# A minibinder for a SpoIIAA-like protein

The binder covers a patch of helices and adjoining loops on a SpoIIAA-like protein from Maricaulis. Arginines and glutamates are scattered across this surface, alongside a tyrosine, an asparagine and several nonpolar side chains. The binder has 63 residues and meets the patch with two helices and a short tail.

Target sequence: MTVRVDLIDGGSVIEIRASGQATRREAGWATERARELSQDQAVRAILADCRDAERQNSAKLSAEIIENFVYALERPLPTAYIIPQVWDNTYQASVRNEINELPEQARFFTDRDEALSWLAVAQTA

Starting binder: MTQEEAKKVDKVLLKEYRRIDKQLQNAYDSEDRSEARIARLRRALRRVRRKYLALWKAQGWVS

In silico complex, binder last:
């Protein structure tokens, strides 16, 4: 029911996996853990797999959590965010409208294999 | 600006971002929750994010 942070792909990718009612506080812990891991230069990318997470009541809160994953790191990293499966198209659009700006290296996906394929290319800066 | 100076600015922005985000989390968790305080802190975070992105783009660290 929480958030996990692990290294995958031989230590080159930080995987953040969210499930159930992952709170803003728990997302903050994950962001801080990801920041710590990103100090290792072998780390080249972030995968935020949120497919099993429940929907926040507020699109503003969801947008804030996503922005924190991108901006609260030691350095910009390509970030693939796999949106929660429960988000319908209307909610997704609302969240995207609340997001101010993201760099090109932060992208949304619905499919994990597509996200990983993109990250493999994006890791080569 | 040199790369070393840009990295120092990036670290200052990160520290500012984390400080404001902690204050925002405390505001969400407050028993006497203030929507005005939350809104102010959200705007402050947005301002820091804009500075961050501008720095990253100017340095060529993102596209």
């Amino acid at each position: 029911m929480t958030v996990r942070v692990d290294l995958i792909d031989g230590g080159s990718v930080i995987e953040i996996r969210a499930s159930g009612q992952a709170t803003r506080r728990e997302a903050g812990w994950a962001t801080e853990r990801a920041r710590e891991l990103s100090q290792d230069q072998a780390v080249r990318a972030i995968l935020a797999d949120c497919r099993d997470a429940e929907r926040q009541n507020s699109a503003k809160l969801s947008a804030e959590i996503i922005e924190n994953f991108v901006y609260a790191l030691e350095r910009p990293l390509p970030t693939a965010y796999i949106i929660p499966q429960v988000w319908d198209n209307t909610y997704q659009a609302s969240v995207r409208n609340e997001i101010n700006e993201l760099p090109e290296q932060a992208r949304f996906f619905t499919d994990r294999d597509e996200a990983l394929s993109w990250l493999a290319v994006a890791q080569t800066a | 600006m040199t790369q070393e100076e840009a990295k120092k600015v990036d670290k200052v922005l990160l520290k500012e971002y984390r400080r404001i985000d902690k204050q925002l989390q405390n505001a969400y968790d407050s028993e006497d929750r203030s929507e005005a305080r939350i809104a102010r802190l959200r705007r402050a975070l947005r301002r820091v994010r804009r500075k961050y992105l501008a720095l990253w783009k100017a340095q060529g660290w993102v596209s």

All structures and binding effects here are computed, not measured. Each round makes one or more changes to the working design, meaning the best binder so far, and is judged against it.

## Round 1

Q: Binder Asp21 contacts target Arg24 and Asn68, binder Arg46 rests against target Asn100, and binder Arg49 reaches target Glu67, Tyr71 and Asn100. Does Asp21Asn + Arg46Lys + Arg49Gln do anything to binding at all?

A: Yes, it greatly weakens predicted binding, and the starting design stays. No reliable bound structure emerges. Losing the salt bridges of Asp21 and Arg49 may matter, but the three changes cannot be separated here.

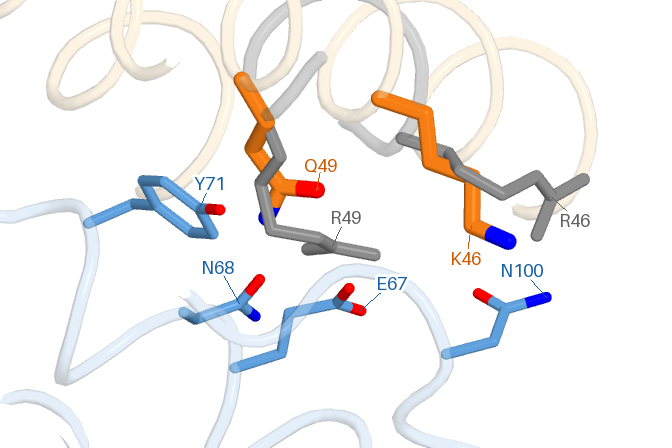
Arg49Gln and Arg46Lys near target Glu67, Asn68, Tyr71 and Asn100, with old side chains gray, new ones orange and target residues blue. Here and below, any dashes link polar atoms that lie close in one sampled model; the text follows the consensus of the predictions, so the two can differ.

## Round 2

Q: Binder Tyr17 lies against target Asn68, Tyr71 and Ala72, binder Gln25 meets target Arg24 and Arg25, and binder Arg46 touches target Asn100. Should I prioritize Tyr17Thr + Gln25Asp + Arg46Gln when choosing binders to make?

A: No, predicted binding falls steeply. The binder's placement is uncertain, so contacts offer no explanation, though threonine is probably too small to cover what tyrosine does.

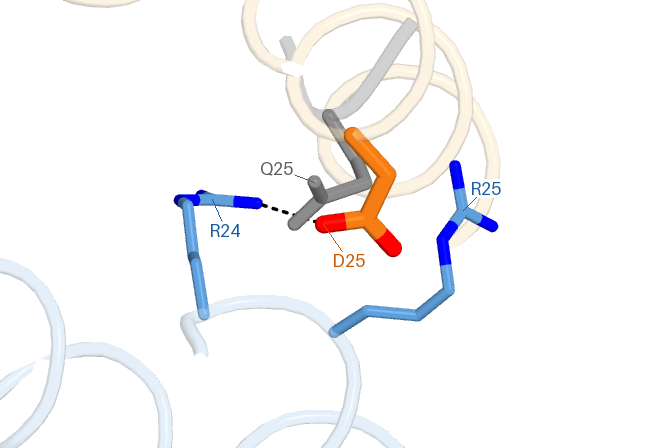
Gln25Asp beside target Arg24 and Arg25.

## Round 3

Q: Binder Asp21 forms a salt bridge with target Arg24 and a hydrogen bond with target Asn68. Judge the Asp21Glu variant: does binding drop?

A: Yes, it is predicted to drop sharply, with no dependable pose. Glutamate keeps the charge but is one carbon longer, which suggests that a negative charge alone is not enough here.

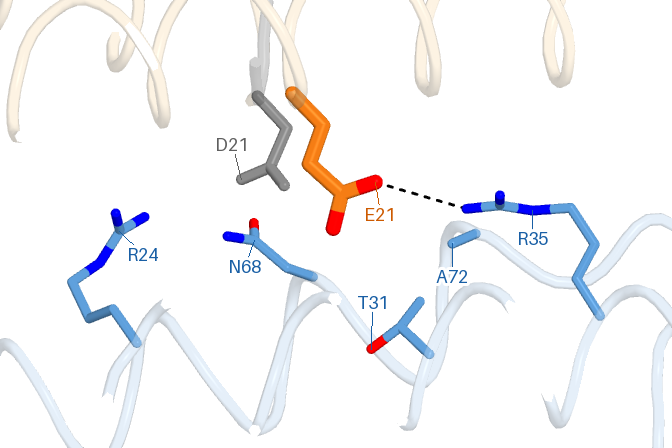
Asp21Glu among target Arg24, Thr31, Arg35, Asn68 and Ala72.

## Round 4

Q: Binder Arg49 pairs with target Glu67, leans on target Tyr71 and hydrogen-bonds to target Asn100. Does Arg49Glu affect binding?

A: Yes, modelled binding is much weaker. No trustworthy complex results, but the reversal would put a negative charge beside target Glu67, so repulsion is a likely cause.

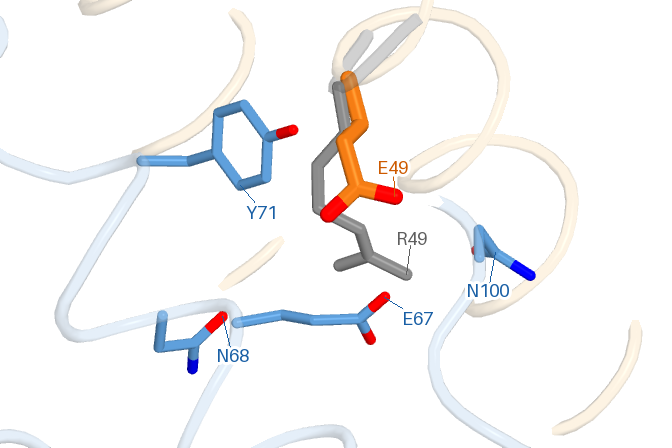
Arg49Glu laid onto the earlier design's pose, with target Glu67, Asn68, Tyr71 and Asn100.

## Round 5

Q: Binder Tyr17 hydrogen-bonds to target Asn68 and nestles against it, as well as target Tyr71 and Ala72. Should I prioritize Tyr17Asn?

A: No, computed binding falls a long way. Asn17 only grazes target Tyr71. Binder Arg49 picks up target Asn68, while binder Arg46 and Ser63 lose packing against target Asn100 and Glu104, respectively. A small amide apparently cannot replace the broad ring.

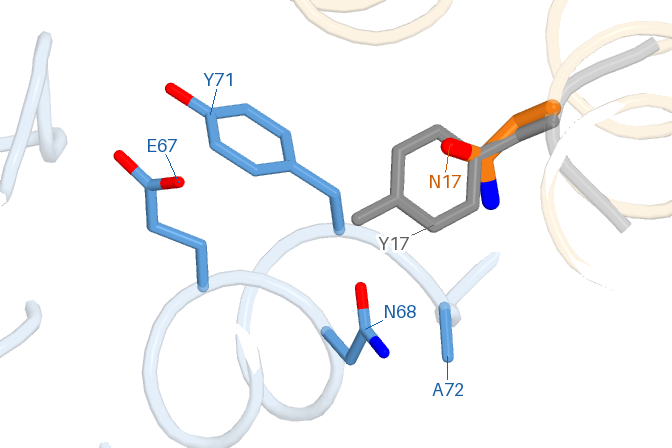
Tyr17Asn with target Glu67, Asn68, Tyr71 and Ala72.

## Round 6

Q: Binder Tyr28 sits against target Arg24, Leu61 and Glu64, hydrogen-bonding to the last. With Tyr28Arg, does binding drop?

A: Yes, the prediction is a large drop, and the bound arrangement is unresolved. Arginine could in principle pair with target Glu64, but giving up the ring's packing probably costs more.

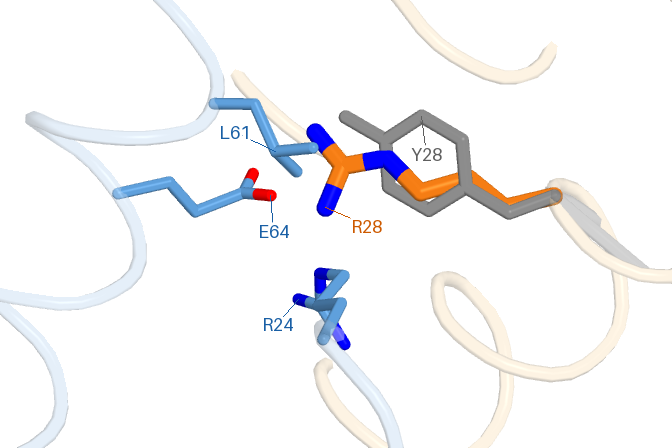
Tyr28Arg laid onto the earlier design's pose, with target Arg24, Leu61 and Glu64.

## Round 7

Q: Binder Leu14 touches target Ala72, Leu73 and Glu74. Binder Arg42 lies along target Lys60 and pairs with target Glu64, as binder Arg49 does with target Glu67. Does Leu14Phe + Arg42Tyr + Arg49Val alter binding?

A: Yes, it is expected to weaken it severely. Without a credible pose the cause is open, although both salt bridges are necessarily removed.

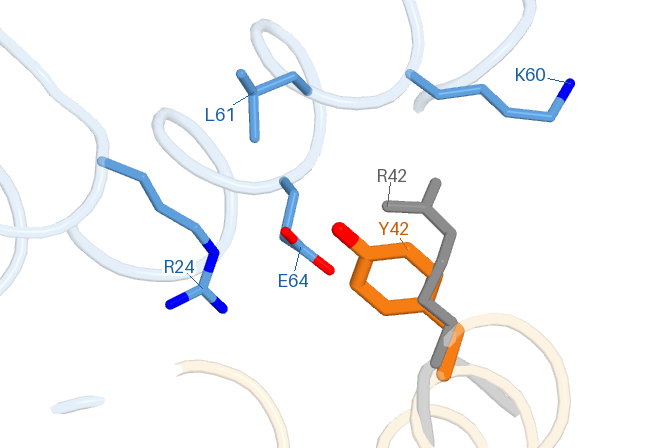
Arg42Tyr laid onto the earlier design's pose, with target Arg24, Lys60, Leu61 and Glu64.

## Round 8

Q: Binder Gln25 hydrogen-bonds to target Arg24, binder Arg49 pairs with target Glu67, and binder Ser63, ending the tail, meets target Glu104 and Gln105. Does Gln25Phe + Arg49Gln + Ser63Asn deserve priority?

A: No, predicted binding falls heavily, and the binder cannot be placed with confidence. Phenylalanine cannot make the hydrogen bond of Gln25, which is one possible contributor.

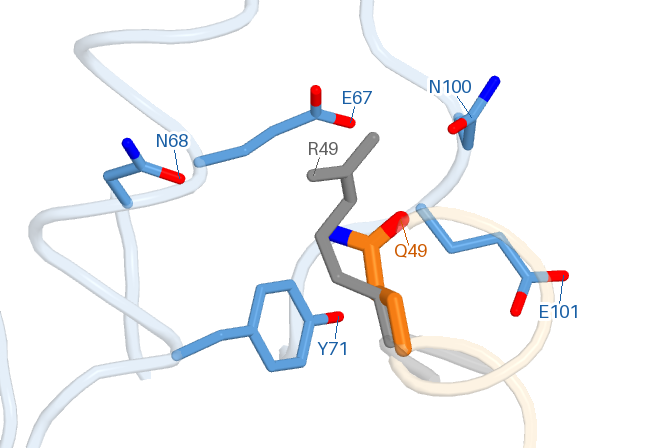
Arg49Gln laid onto the earlier design's pose, with target Glu67, Asn68, Tyr71, Asn100 and Glu101.

## Round 9

Q: Binder Trp56, on the second helix, presses against target Tyr71 and Pro76. Judge Trp56Val: does binding drop?

A: Yes, computed binding plunges, leaving no convincing pose. Valine is also hydrophobic, but likely too short to span those two target rings.

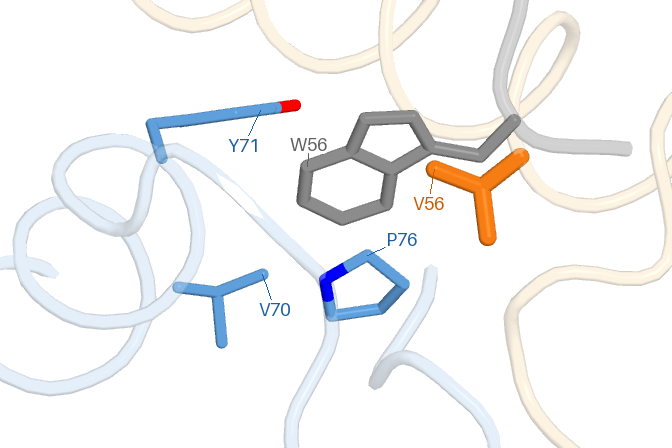
Trp56Val with target Val70, Tyr71 and Pro76.

## Round 10

Q: Binder Leu14 rests on the target loop from Ala72 to Glu74, binder Arg49 contacts target Glu67, Tyr71 and Asn100, and binder Leu53 touches target Glu101 and Pro103. Does Leu14Ile + Arg49Lys + Leu53Val make any difference?

A: Yes, predicted binding is far weaker, with no reliable structure to inspect. Each change keeps its chemical class, so shape or reach probably matters at one or more of these positions.

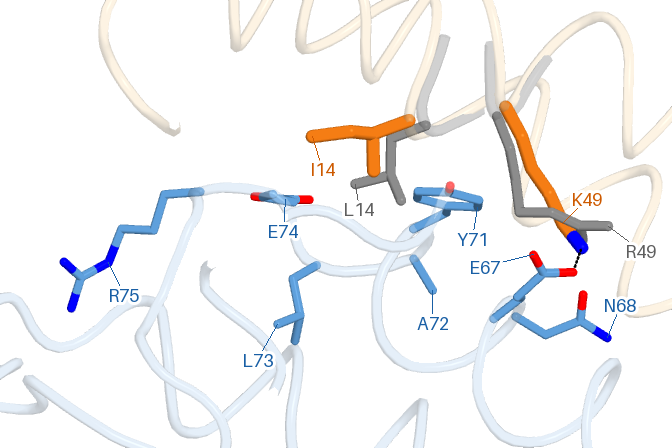
Leu14Ile and Arg49Lys with target Glu67, Asn68 and Tyr71 through Arg75.

## Round 11

Q: Binder Arg46 touches target Asn100, binder Arg49 contacts target Glu67, Tyr71 and Asn100, and binder Ser63 meets target Glu104 and Gln105. Should I prioritize Arg46Lys + Arg49Gln + Ser63Asn?

A: Yes, predicted binding rises, and this becomes the working design. Lys46 takes over the salt bridge to target Glu67 and hydrogen-bonds to the backbone of target Glu98, while its own backbone bonds to target Asn100. Gln49 hydrogen-bonds to target Glu67 and Asn100 and still touches target Tyr71. Asn63 rests against target Glu104. Binder Gln25, Tyr52 and position 63 give up hydrogen bonds.

Lys46 and Gln49 seem to share the old work of Arg49, though no change is isolated. Round 1 has the same pair, so its poor result points to Asp21Asn, the absence of Ser63Asn, or both.

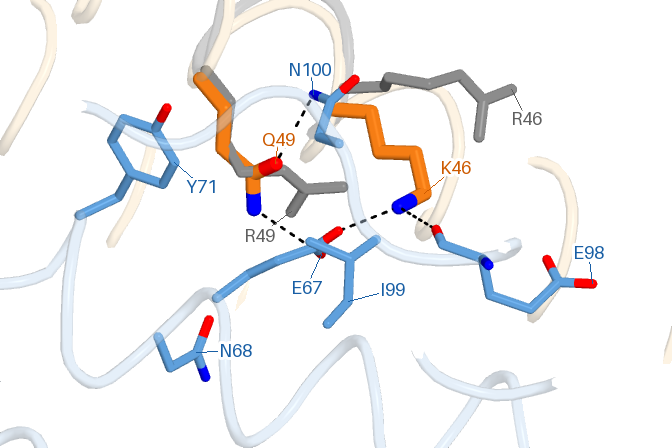
Arg49Gln and Arg46Lys with target Glu67, Asn68, Tyr71, Glu98, Ile99 and Asn100.

## Round 12

Q: Binder Lys11 pairs with target Glu74 in the starting design but has no stable partner in the working design. With Lys11Arg, does binding drop?

A: Yes, modelled binding drops, so lysine stays. Arg11 finds no lasting partner either, and binder Trp61 gains contact with target Pro76. These contacts do not explain the loss.

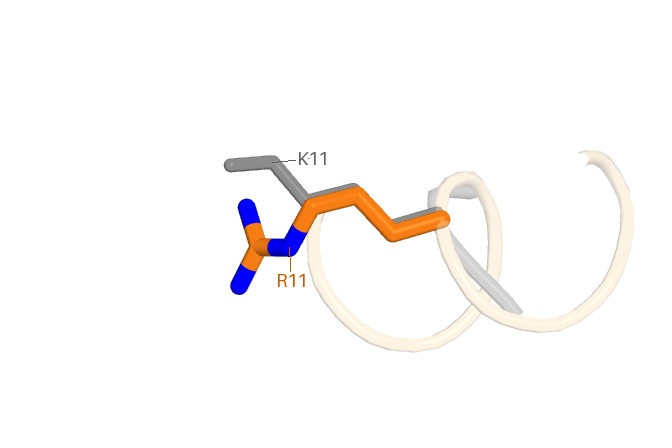
Lys11Arg, with no target residue close enough to draw.

## Round 13

Q: Binder Lys57, late in the second helix, forms a salt bridge with target Glu101. Does Lys57Tyr do anything to binding?

A: Yes, it greatly weakens predicted binding. The binder adopts a different pose, with Tyr57 touching and hydrogen-bonding to target Trp29. The lost salt bridge may help hold the earlier orientation.

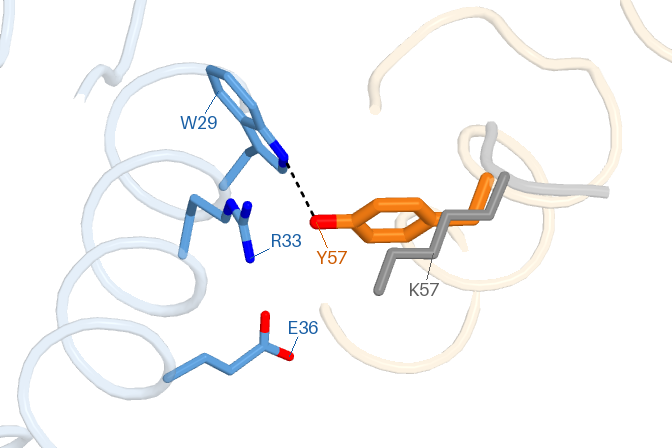
Lys57Tyr with target Trp29, Arg33 and Glu36, the old binder laid onto the new pose.

## Round 14

Q: Binder Asp21 engages target Arg24 and Asn68, binder Gln49 bonds to target Glu67 and Asn100, and binder Tyr52 leans on target Tyr71. Should I prioritize Asp21Tyr + Gln49Arg + Tyr52Arg?

A: There is no particular reason to; predicted binding is about the same, and the working design stays. Tyr21 lies against target Asn68 without the old salt bridge. Arg49 pairs with target Glu67, while binder Lys46 loses that pairing. Arg52 hydrogen-bonds to the backbone of target Tyr71 and Leu73. Gains and losses may cancel.

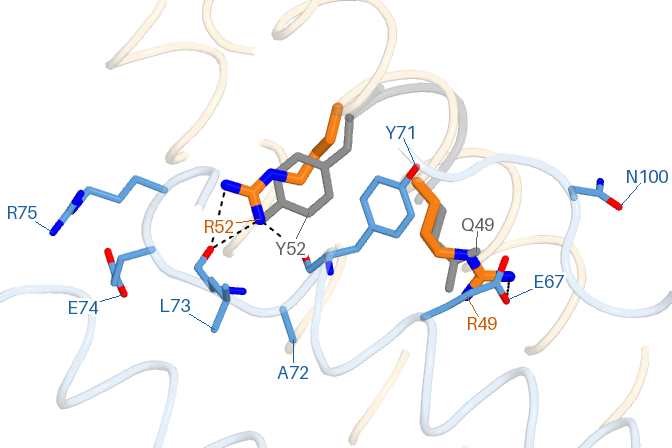
Gln49Arg and Tyr52Arg with target Glu67, Tyr71 through Arg75, and Asn100.

## Round 15

Q: Binder Tyr52 touches target Tyr71 without hydrogen-bonding to it. Judge Tyr52Arg alone: does binding drop?

A: No, predicted binding climbs, and the change joins the working design. Arg52 again bonds to the backbone of target Tyr71 and Leu73, probably because its long side chain can reach carbonyl oxygens left exposed where the helix ends. Binder Gln25 regains its hydrogen bond to target Arg24, and binder Trp56 and Trp61 gain contact with target Val70 and Pro76, respectively. This suggests that the other two changes in round 14 together offset the benefit.

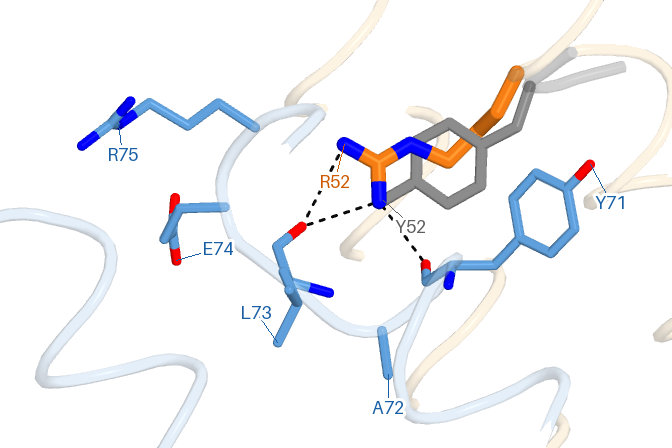
Tyr52Arg beside target Tyr71, Ala72, Leu73, Glu74 and Arg75.

## Round 16

Q: Binder Arg18 pairs with target Glu32 beside target Arg35, binder Tyr28 covers target Arg24, Leu61 and Glu64, and binder Gln49 bonds to target Glu67 and Asn100. Does Arg18Lys + Tyr28Glu + Gln49Arg affect binding?

A: Yes, computed binding is much weaker, so none is kept. Lys18 stays near target Arg35 but loses the salt bridge. Glu28 pairs with target Arg24 while abandoning target Leu61 and Glu64. Arg49 again takes target Glu67 from binder Lys46. Any of these losses could contribute, and the missing ring echoes round 6.

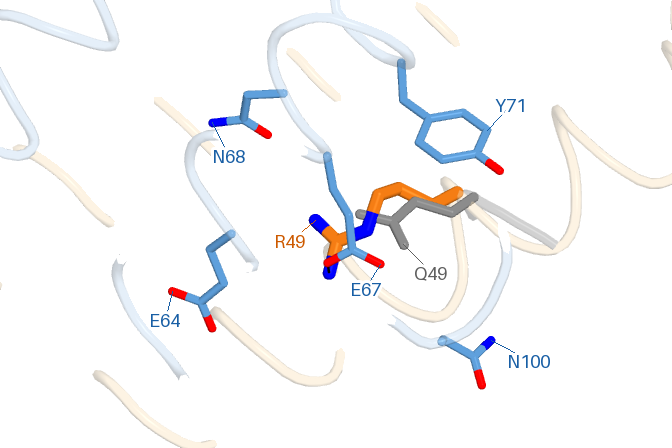
Gln49Arg with target Glu64, Glu67, Asn68, Tyr71 and Asn100.

## Round 17

Q: Binder Asp10 and Arg50 just brush target Glu74 and Asn100, respectively, while binder Leu14 rests on target Ala72, Leu73 and Glu74. Should I prioritize Asp10Arg + Leu14Trp + Arg50Glu?

A: No, predicted binding falls sharply, and the working design stays. Arg10 gains a salt bridge to target Glu74, Trp14 lies against target Glu32, Arg35 and Ala72, and Glu50 has no stable partner. Despite some new packing elsewhere, binder Tyr17 loses its hydrogen bond to target Asn68 and its packing against target Tyr71. The bulky tryptophan may disturb it, although that change is not tested alone.

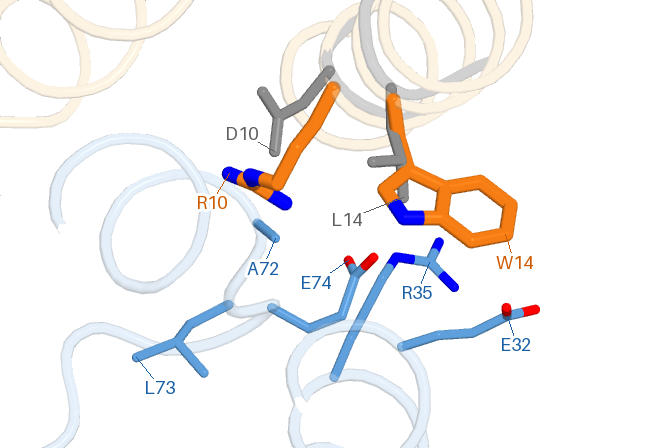
Leu14Trp and Asp10Arg with target Glu32, Arg35, Ala72, Leu73 and Glu74, the old binder laid onto the new pose.

## The final design

The best design comes from round 15 and carries Arg46Lys + Arg49Gln + Tyr52Arg + Ser63Asn. It is predicted to bind far better than the start, with a confidently modelled interface.

Final binder: MTQEEAKKVDKVLLKEYRRIDKQLQNAYDSEDRSEARIARLRRALKRVQRKRLALWKAQGWVN

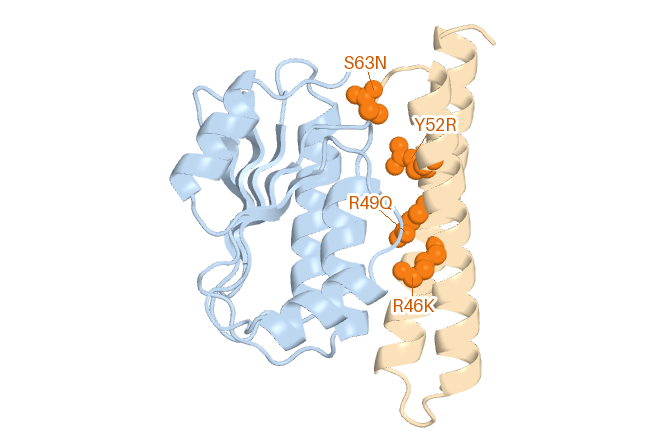
The whole final complex, with the target pale blue, the binder pale orange and side chains that differ from the start as orange spheres.

## What this target wants

The predictions favor large aromatic side chains at three binder positions: Tyr17 and Trp56 around target Tyr71, and Tyr28 over target Arg24, Leu61 and Glu64. Each replacement tried alone at these positions brings a large predicted loss.

Around them, the predictions favor polar groups with suitable reach: binder Asp21 for target Arg24 and Asn68, binder Arg52 for the backbone of target Tyr71 and Leu73, and binder Lys57 for target Glu101. Binder Lys46 and Gln49 suit target Glu67 and Asn100, although their benefit appears only together with Asn63 in the tail.

They argue against shrinking the aromatics, putting a charge at binder position 28, lengthening Asp21 to glutamate, or placing an acid at position 49. Keeping binder Leu14, Arg18, Gln25, Arg42 and Leu53 is prudent but less well supported, since these change only in combinations. Even a swap that preserves charge, such as Lys11Arg, can lower predicted binding.